The surface this antibody Fv covers is mostly loops, with a few strand residues and a touch of helix. It belongs to a TNT domain-containing protein from Paraburkholderia, and the sequence shown may be just one domain.

Target: MAESTTLEPGTLIDRFGNPTGTYTAPAGAPFNTRGLPTGAYDTPYNAYQVASPVTVQQSYVMPWFGSTTGIQFQLPQSVNSLLEQGVLAPVTLPNPPLK

Starting design: VH: QVQLVQSGAEVKKPGASVKVSCKASGYTFTSYDMSWVRQAPGQGLEWMGVIMPEGYTLYAQKLQGRVTMTTDTSTSTAYMELRSLRSDDTAVYYCARVGHFRFDVWGQGTTVTVSS VL: DIQMTQSPSSLSASVGDRVTITCRASEDVYSYFSWYQQKPGKAPKLLIYAASSLQTGVPSRFSGSGSGTDFTLTISSLQPEDFATYYCQQLYKGSTFGQGTKLEIK

The predicted pose of the binder on its target:
Amino acid sequence: MAESTTLEPGTLIDRFGNPTGTYTAPAGAPFNTRGLPTGAYDTPYNAYQVASPVTVQQSYVMPWFGSTTGIQFQLPQSVNSLLEQGVLAPVTLPNPPLK
Amino acid sequence: QVQLVQSGAEVKKPGASVKVSCKASGYTFTSYDMSWVRQAPGQGLEWMGVIMPEGYTLYAQKLQGRVTMTTDTSTSTAYMELRSLRSDDTAVYYCARVGHFRFDVWGQGTTVTVSS
Amino acid sequence: DIQMTQSPSSLSASVGDRVTITCRASEDVYSYFSWYQQKPGKAPKLLIYAASSLQTGVPSRFSGSGSGTDFTLTISSLQPEDFATYYCQQLYKGSTFGQGTKLEIK
């Protein structure tokens, strides 16, 4: 069941996919815990730091592709929108999460 | 209140295609996956596949290559298209919202009849 | 695909009886498992999710148990409205429904 939770400033989250989407995970979560098809690994990977408190919908990822225990955070708006508002800031992490 | 309303009954000939719509209301459409399930006359439920809010799909192996699921977020509508229809595709087709570990809301069903 | 096998395929019972329906998965599905009720001409209705959690609005005479590969739906005291077909479902790797169990009035 999805629950509202507030991400506090300093929290790191990341995403495979365009910043027009709303789904993120705790930064560094292994790829196979994200509930994504294998081909999603080749989409753009970006990480973000929470700069202002933001309320998200937290849930366990649906296991459509099997073998998942990951957490997802659904943002109230797209990554792009929250970057523009300064709620999120981009960060550089050394490597994308392992498959 | 949460509601899924499907398009009306269809009669098709073998080899044709059918596209069933499922209009959602009463909830945030992009926060839930949508699944399609069919039921042939007198038979059990058969899972067809799922479409996730960002467009990723997973189809039942039996239907891979013949089914396409899409959404239009501006109208909160999901679509399921089944191609190269055969008589054994005659069934009631349901859309179902995927909540946490469950299909918690179902459409009313769309009867598709495939006959020569 | 993960196969889901329900037992029995059908049964007859009387109002007030206790009924047990089982479902076996061909491989471990953990607790990614649900039970549905369906009456003729109607869409399925969710009863139990996550193997044992009762869906809101479902009477407490319904209960689910099990994990892994063996799951059970129990109706503690049958009511007239419980005569229907019941389906199990795994949601661990894609999804698969059991073949159904038809519960008829005796």

All structures and binding effects here are model predictions, and experiments might disagree. H: and L: mark the binder's heavy and light chains, each numbered sequentially, while target residues have no prefix. Each step is compared with the working design, the best so far.

## Step 1: H:S31 and L:F33

Problem: What do H:S31→R in CDR-H1 and L:F33→L in CDR-L1 do together?

Solution: The modelled interface improves, and both replacements are kept. Serine hydrogen-bonds to Q74, whereas the longer arginine packs against Q57. L:33 makes no steady contact in either form, though L:K93 gains one with G66. Either replacement could be responsible.

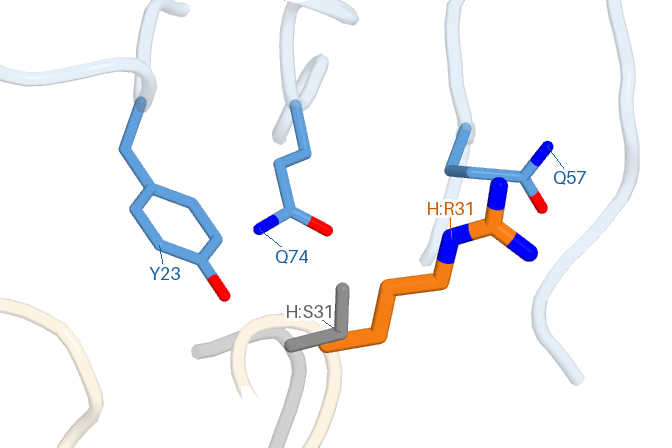
H:S31→R near Y23, Q57 and Q74, with the old side chain gray, the new one orange and target residues blue. The close-ups each come from a single predicted structure, whose polar contacts are dashed; the description keeps to bonds found in a majority of the models.

## Step 2: H:Y56 and H:G99

Problem: How does H:Y56→M in CDR-H2 fare alongside H:G99→V in CDR-H3?

Solution: The pair is predicted to bind much worse. Tyrosine lies across L36, P37 and A40, while methionine keeps only P37 and adds F65. Valine loses glycine's faint contact with M62, and H:T30 loses its hydrogen bond to Y23. The patch may prefer a broad ring, though valine could also strain its loop.

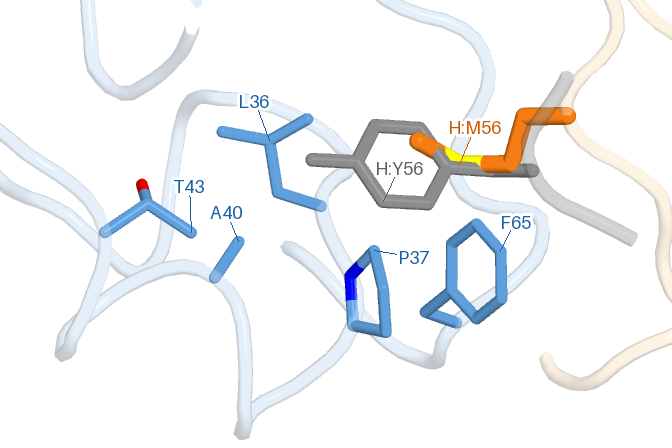
H:Y56→M with L36, P37, A40, T43 and F65.

## Step 3: H:V50

Problem: What happens with H:V50→S in CDR-H2?

Solution: The variant is inferior by the score. Both side chains pack on W64, so the contacts offer no explanation. Small, polar serine may cover the tryptophan less well in this setting.

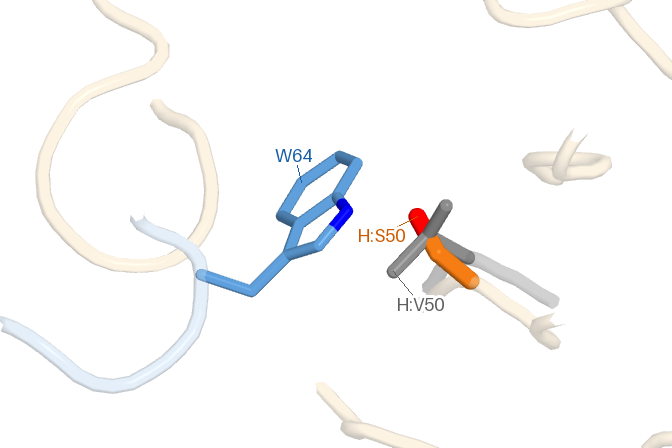
H:V50→S beside W64.

## Step 4: H:D33 and H:P53

Problem: What follows from H:D33→R in CDR-H1 plus H:P53→L in CDR-H2?

Solution: The modelled interface deteriorates sharply, and the binder can no longer be placed reliably. Aspartate had hydrogen-bonded to W64, and proline had rested on Y23. Arginine reverses the charge and cannot accept a hydrogen bond from tryptophan, a plausible but unisolated cause.

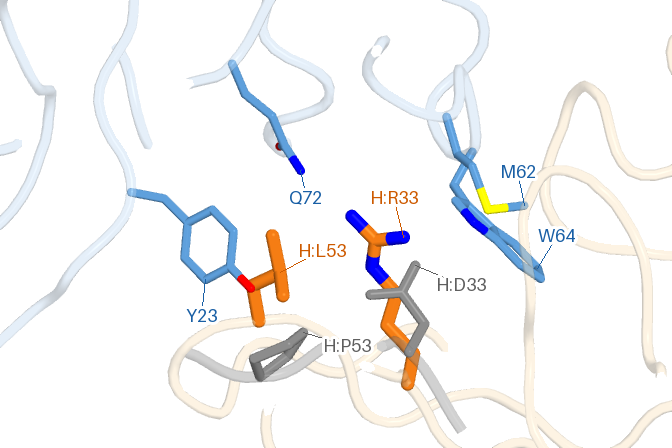
H:D33→R and H:P53→L with Y23, M62, W64 and Q72.

## Step 5: H:H100

Problem: How does CDR-H3 respond to H:H100→N?

Solution: Predicted binding is worse. Histidine packs on M1 and hydrogen-bonds to its backbone, while asparagine retains only the packing. The missing bond may outweigh a new contact between H:F101 and Y60.

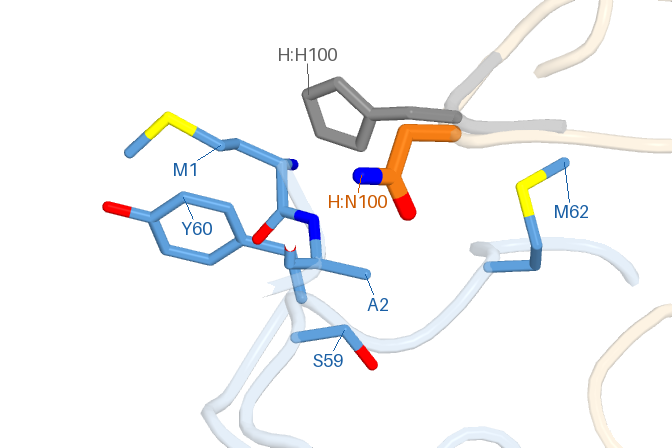
H:H100→N with M1, A2, S59, Y60 and M62.

## Step 6: H:L58

Problem: What does H:L58→I change in CDR-H2?

Solution: This variant is superior by the score and becomes the working design. Both isomers pack on W64 and F65, but L:L91 now reaches W64, and L:Y30 and L:Y92 reach T68. Branching closer to the backbone may seat the target loop more snugly against the light chain.

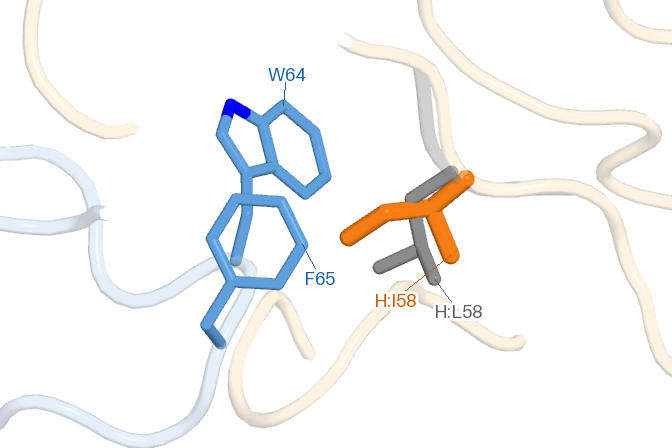
H:L58→I beside W64 and F65.

## Step 7: H:D33

Problem: What is the effect of H:D33→W?

Solution: The design is predicted to bind far worse, with no trustworthy binding arrangement. Tryptophan probably both crowds the site and removes the acceptor for the hydrogen bond from W64.

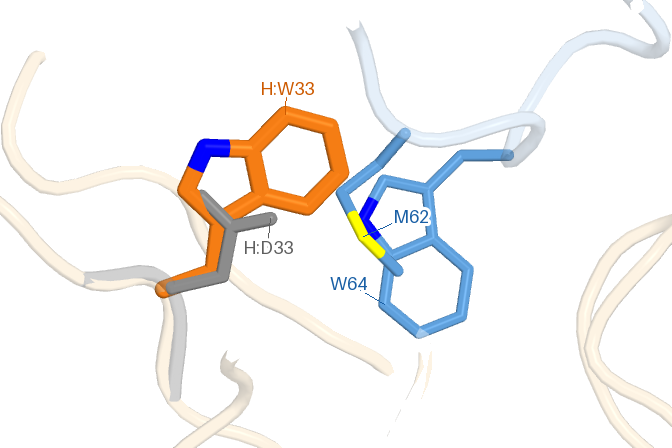
H:D33→W, overlaid on the earlier design's pose, with M62 and W64.

## Step 8: H:R31

Problem: How does H:R31→N compare?

Solution: The modelled interface deteriorates. Arginine by now packs on both Q57 and Q74, while asparagine only hydrogen-bonds to Q74, as serine did. Reaching across both glutamines seems to be worth more than that single bond.

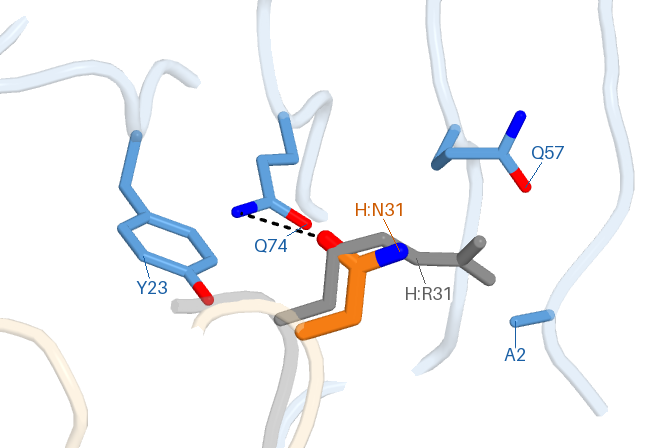
H:R31→N with A2, Y23, Q57 and Q74.

## Step 9: L:Y30 and L:Y92

Problem: What comes of L:Y30→A in CDR-L1 with L:Y92→H in CDR-L3?

Solution: The result is far inferior by the score. Both tyrosines pack on T68, and neither smaller residue does, although histidine stays on G66. L:K93 also loses its backbone hydrogen bond to P63, suggesting a looser hold on the whole loop.

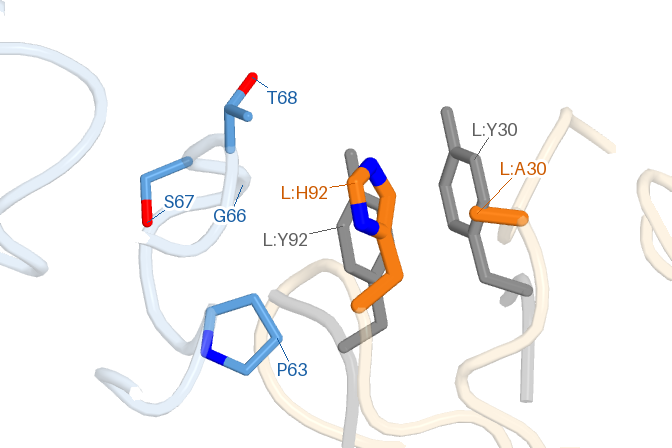
L:Y92→H and L:Y30→A with P63, G66, S67 and T68.

## Step 10: H:H100 and L:K93

Problem: What if H:H100→F is combined with L:K93→S in CDR-L3?

Solution: Predicted binding is much worse, and the binder's position becomes uncertain. Phenylalanine cannot make histidine's hydrogen bond to M1. Lysine had packed on G66 and bonded to P63 through its backbone, which serine could in principle still do. Their separate effects are unknown.

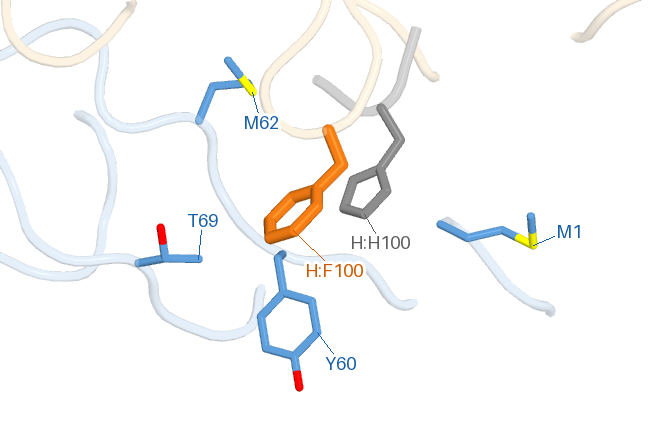
H:H100→F with M1, Y60, M62 and T69.

## Step 11: H:I58

Problem: What does H:I58→T do?

Solution: The modelled interface deteriorates badly. Threonine keeps F65 but loses W64, and the light-chain contacts gained in step 6 disappear, although others form. Threonine branches like isoleucine, so branching alone seems insufficient without nonpolar bulk.

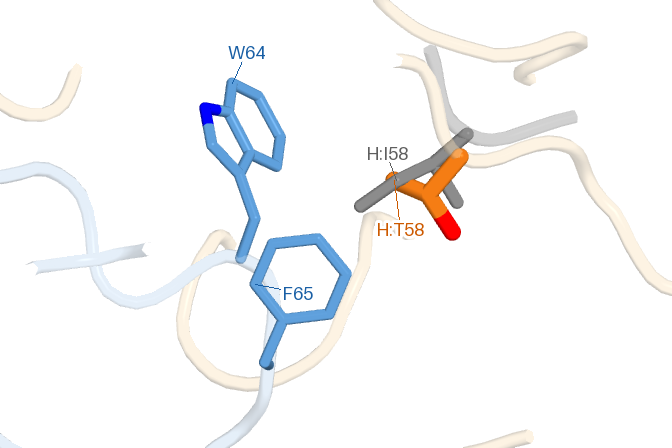
H:I58→T beside W64 and F65.

## Step 12: L:Y32 and L:Y92

Problem: How do L:Y32→Q in CDR-L1 and L:Y92→F fare?

Solution: Together they are predicted to bind far worse. Glutamine still packs on P63 but loses tyrosine's hydrogen bond to the T68 backbone. Phenylalanine loses T68 and bonds to G66 through its own backbone. Neighboring contacts with P63, W64 and T68 vanish too, so the tyrosine hydroxyls may help position the loop.

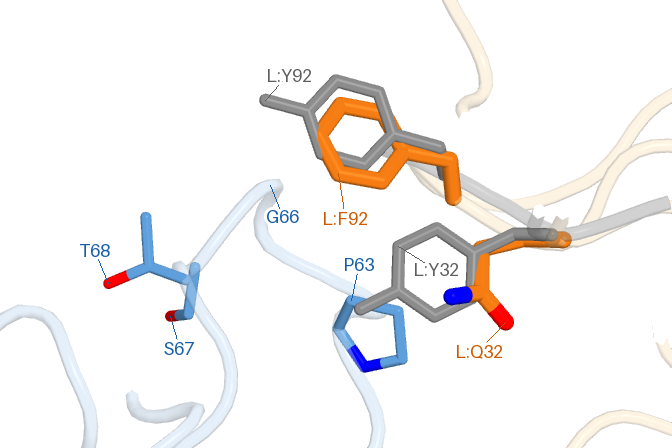
L:Y92→F and L:Y32→Q with P63, G66, S67 and T68.

## Step 13: H:V50 and H:F101

Problem: What happens when H:V50→S is paired with H:F101→L in CDR-H3?

Solution: The modelled interface improves, and both replacements join the working design. Serine still packs on W64, while leucine keeps phenylalanine's contact with P63 but drops M62. H:Y56 picks up A40, and H:H100 stops packing on M1. These changes do not clearly explain the gain. Serine alone was unfavorable in step 3, so leucine or the intervening H:L58→I may make the difference.

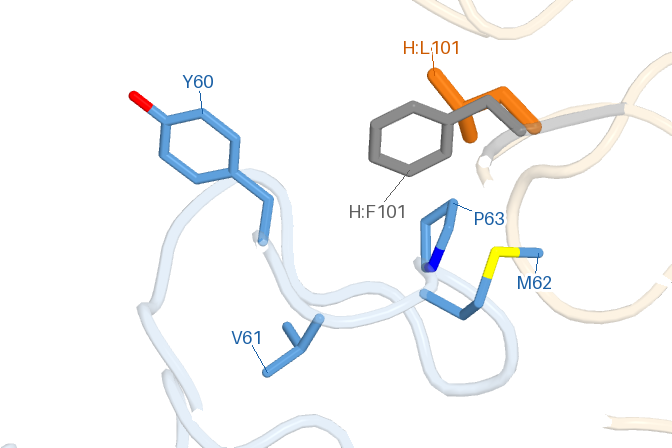
H:F101→L with Y60, V61, M62 and P63.

## Step 14: H:S35 and L:Y32

Problem: What results from H:S35→I in CDR-H1 plus L:Y32→L?

Solution: The variant is much inferior by the score. Isoleucine packs on W64, which serine only grazes. Leucine, however, gives up tyrosine's packing and hydrogen bond at T68 and scarcely reaches P63, while L:K93 loses P63 and G66. Those losses may dominate, or isoleucine may crowd W64.

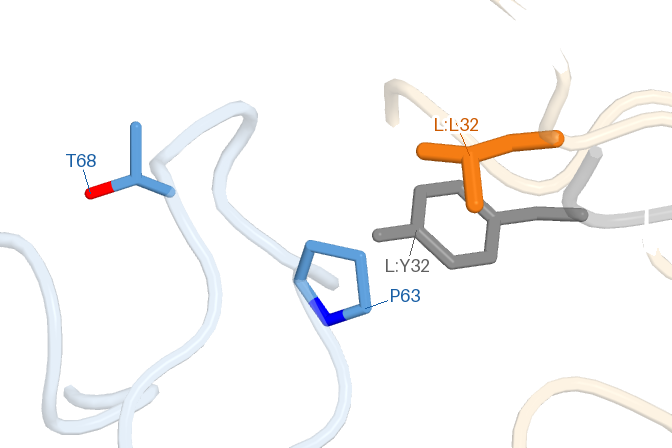
L:Y32→L beside P63 and T68.

## Step 15: H:D33

Problem: What does H:D33→A do?

Solution: Predicted binding is far worse, and no dependable pose emerges. Alanine is too small to crowd anything, so the likely loss shared by all three replacements here is aspartate's carboxylate and its hydrogen bond to W64.

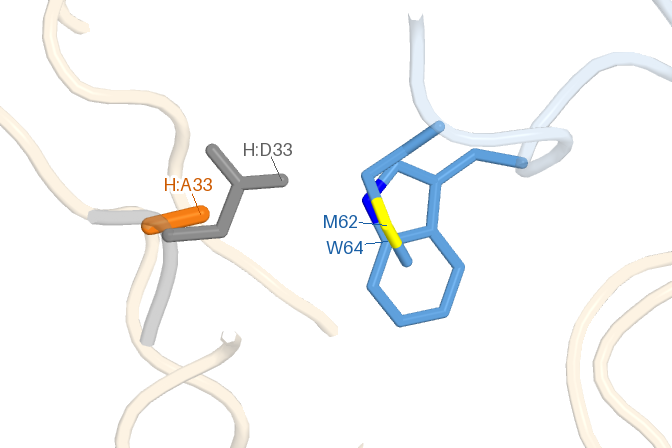
H:D33→A, overlaid on the earlier design's pose, with M62 and W64.

## Step 16: H:Y56 and L:Y49

Problem: How does H:Y56→E perform with the framework replacement L:Y49→S?

Solution: The modelled interface deteriorates greatly. Like methionine earlier, glutamate trades L36 and A40 for F65, and its charge probably suits this nonpolar patch poorly. L:49 loses a marginal contact with M1. New heavy-chain hydrogen bonds to Q57 and T22 come with lost light-chain ones to P63 and T68.

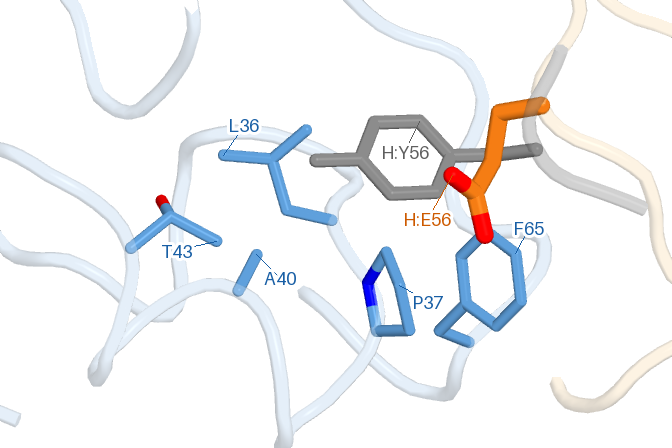
H:Y56→E with L36, P37, A40, T43 and F65.

## Step 17: L:Y32 and L:Y92

Problem: What about L:Y32→R together with L:Y92→F?

Solution: This pair is far inferior by the score. Arginine keeps P63 and hydrogen-bonds to T69, but both positions lose T68, and L:K93 loses its bond to P63. Since step 12 also included L:Y92→F, that replacement could contribute to both declines.

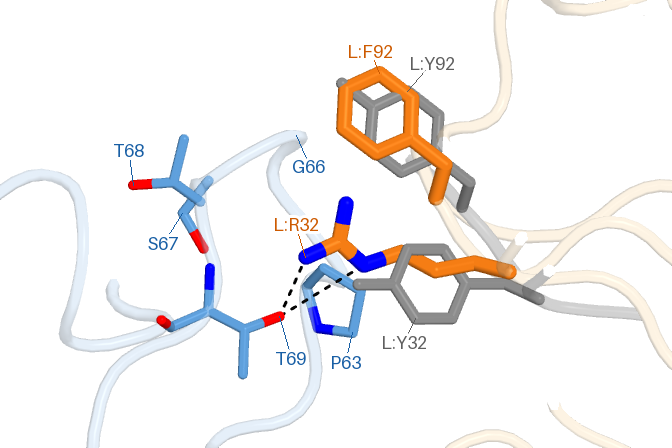
L:Y92→F and L:Y32→R with P63, G66, S67, T68 and T69.

## Step 18: H:P53 and L:L91

Problem: What is the outcome of H:P53→L with L:L91→F in CDR-L3?

Solution: The design is predicted to bind worse. Leucine packs on Y23 as proline does, and phenylalanine adds M62 to the existing W64 contact. However, L:Y32 loses its hydrogen bond to T68, perhaps because the larger ring shifts the loop. The pose survives H:P53→L, which points to H:D33→R as the main problem in step 4.

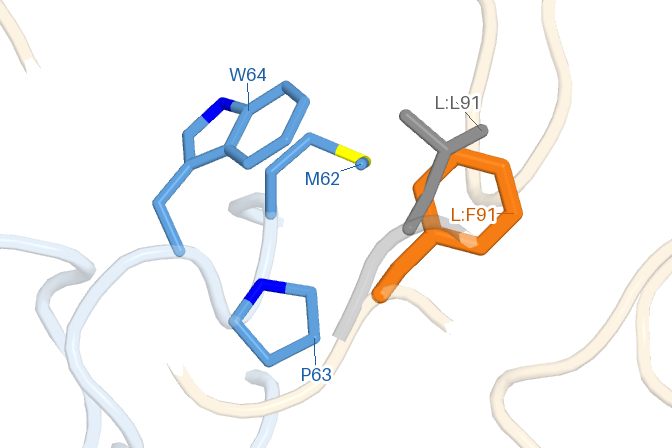
L:L91→F with M62, P63 and W64.

## What this target wants

The best design comes from step 13 and carries H:S31→R, H:V50→S, H:L58→I, H:F101→L and L:F33→L. It is predicted to bind far better than the start, with a confidently modelled interface.

Final design: VH: QVQLVQSGAEVKKPGASVKVSCKASGYTFTRYDMSWVRQAPGQGLEWMGSIMPEGYTIYAQKLQGRVTMTTDTSTSTAYMELRSLRSDDTAVYYCARVGHLRFDVWGQGTTVTVSS VL: DIQMTQSPSSLSASVGDRVTITCRASEDVYSYLSWYQQKPGKAPKLLIYAASSLQTGVPSRFSGSGSGTDFTLTISSLQPEDFATYYCQQLYKGSTFGQGTKLEIK

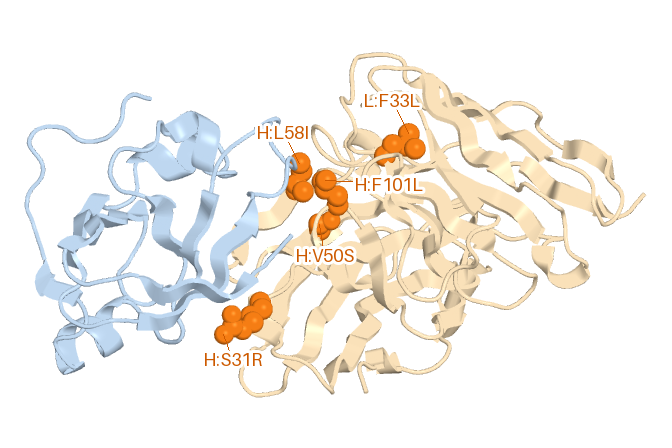
The whole final complex, with the target pale blue, the binder pale orange and side chains that differ from the start as orange spheres.

The predictions favor a pocket built around W64. Aspartate at H:33 supplies a hydrogen bond, while H:W47, H:M52, H:I58, H:V98, H:F103 and L:L91 provide nonpolar walls. Isoleucine is the best residue tried at H:58, and serine at H:50 is supported only alongside H:I58 and H:L101.

The rest of that target loop appears to want tyrosines at L:30, L:32 and L:92 around T68, with CDR-L3 hydrogen bonds along its backbone, although those tyrosines were only replaced in paired changes. Elsewhere, the models favor a long arginine at H:31 across Q57 and Q74, histidine at H:100, and probably a broad ring at H:56 over L36, P37 and A40. H:E54 forms a salt bridge with R15 but was never varied.

The predictions argue against replacing H:D33, making H:58 small and polar, or trading the light chain's hold on P63 and T68 for extra contacts nearby.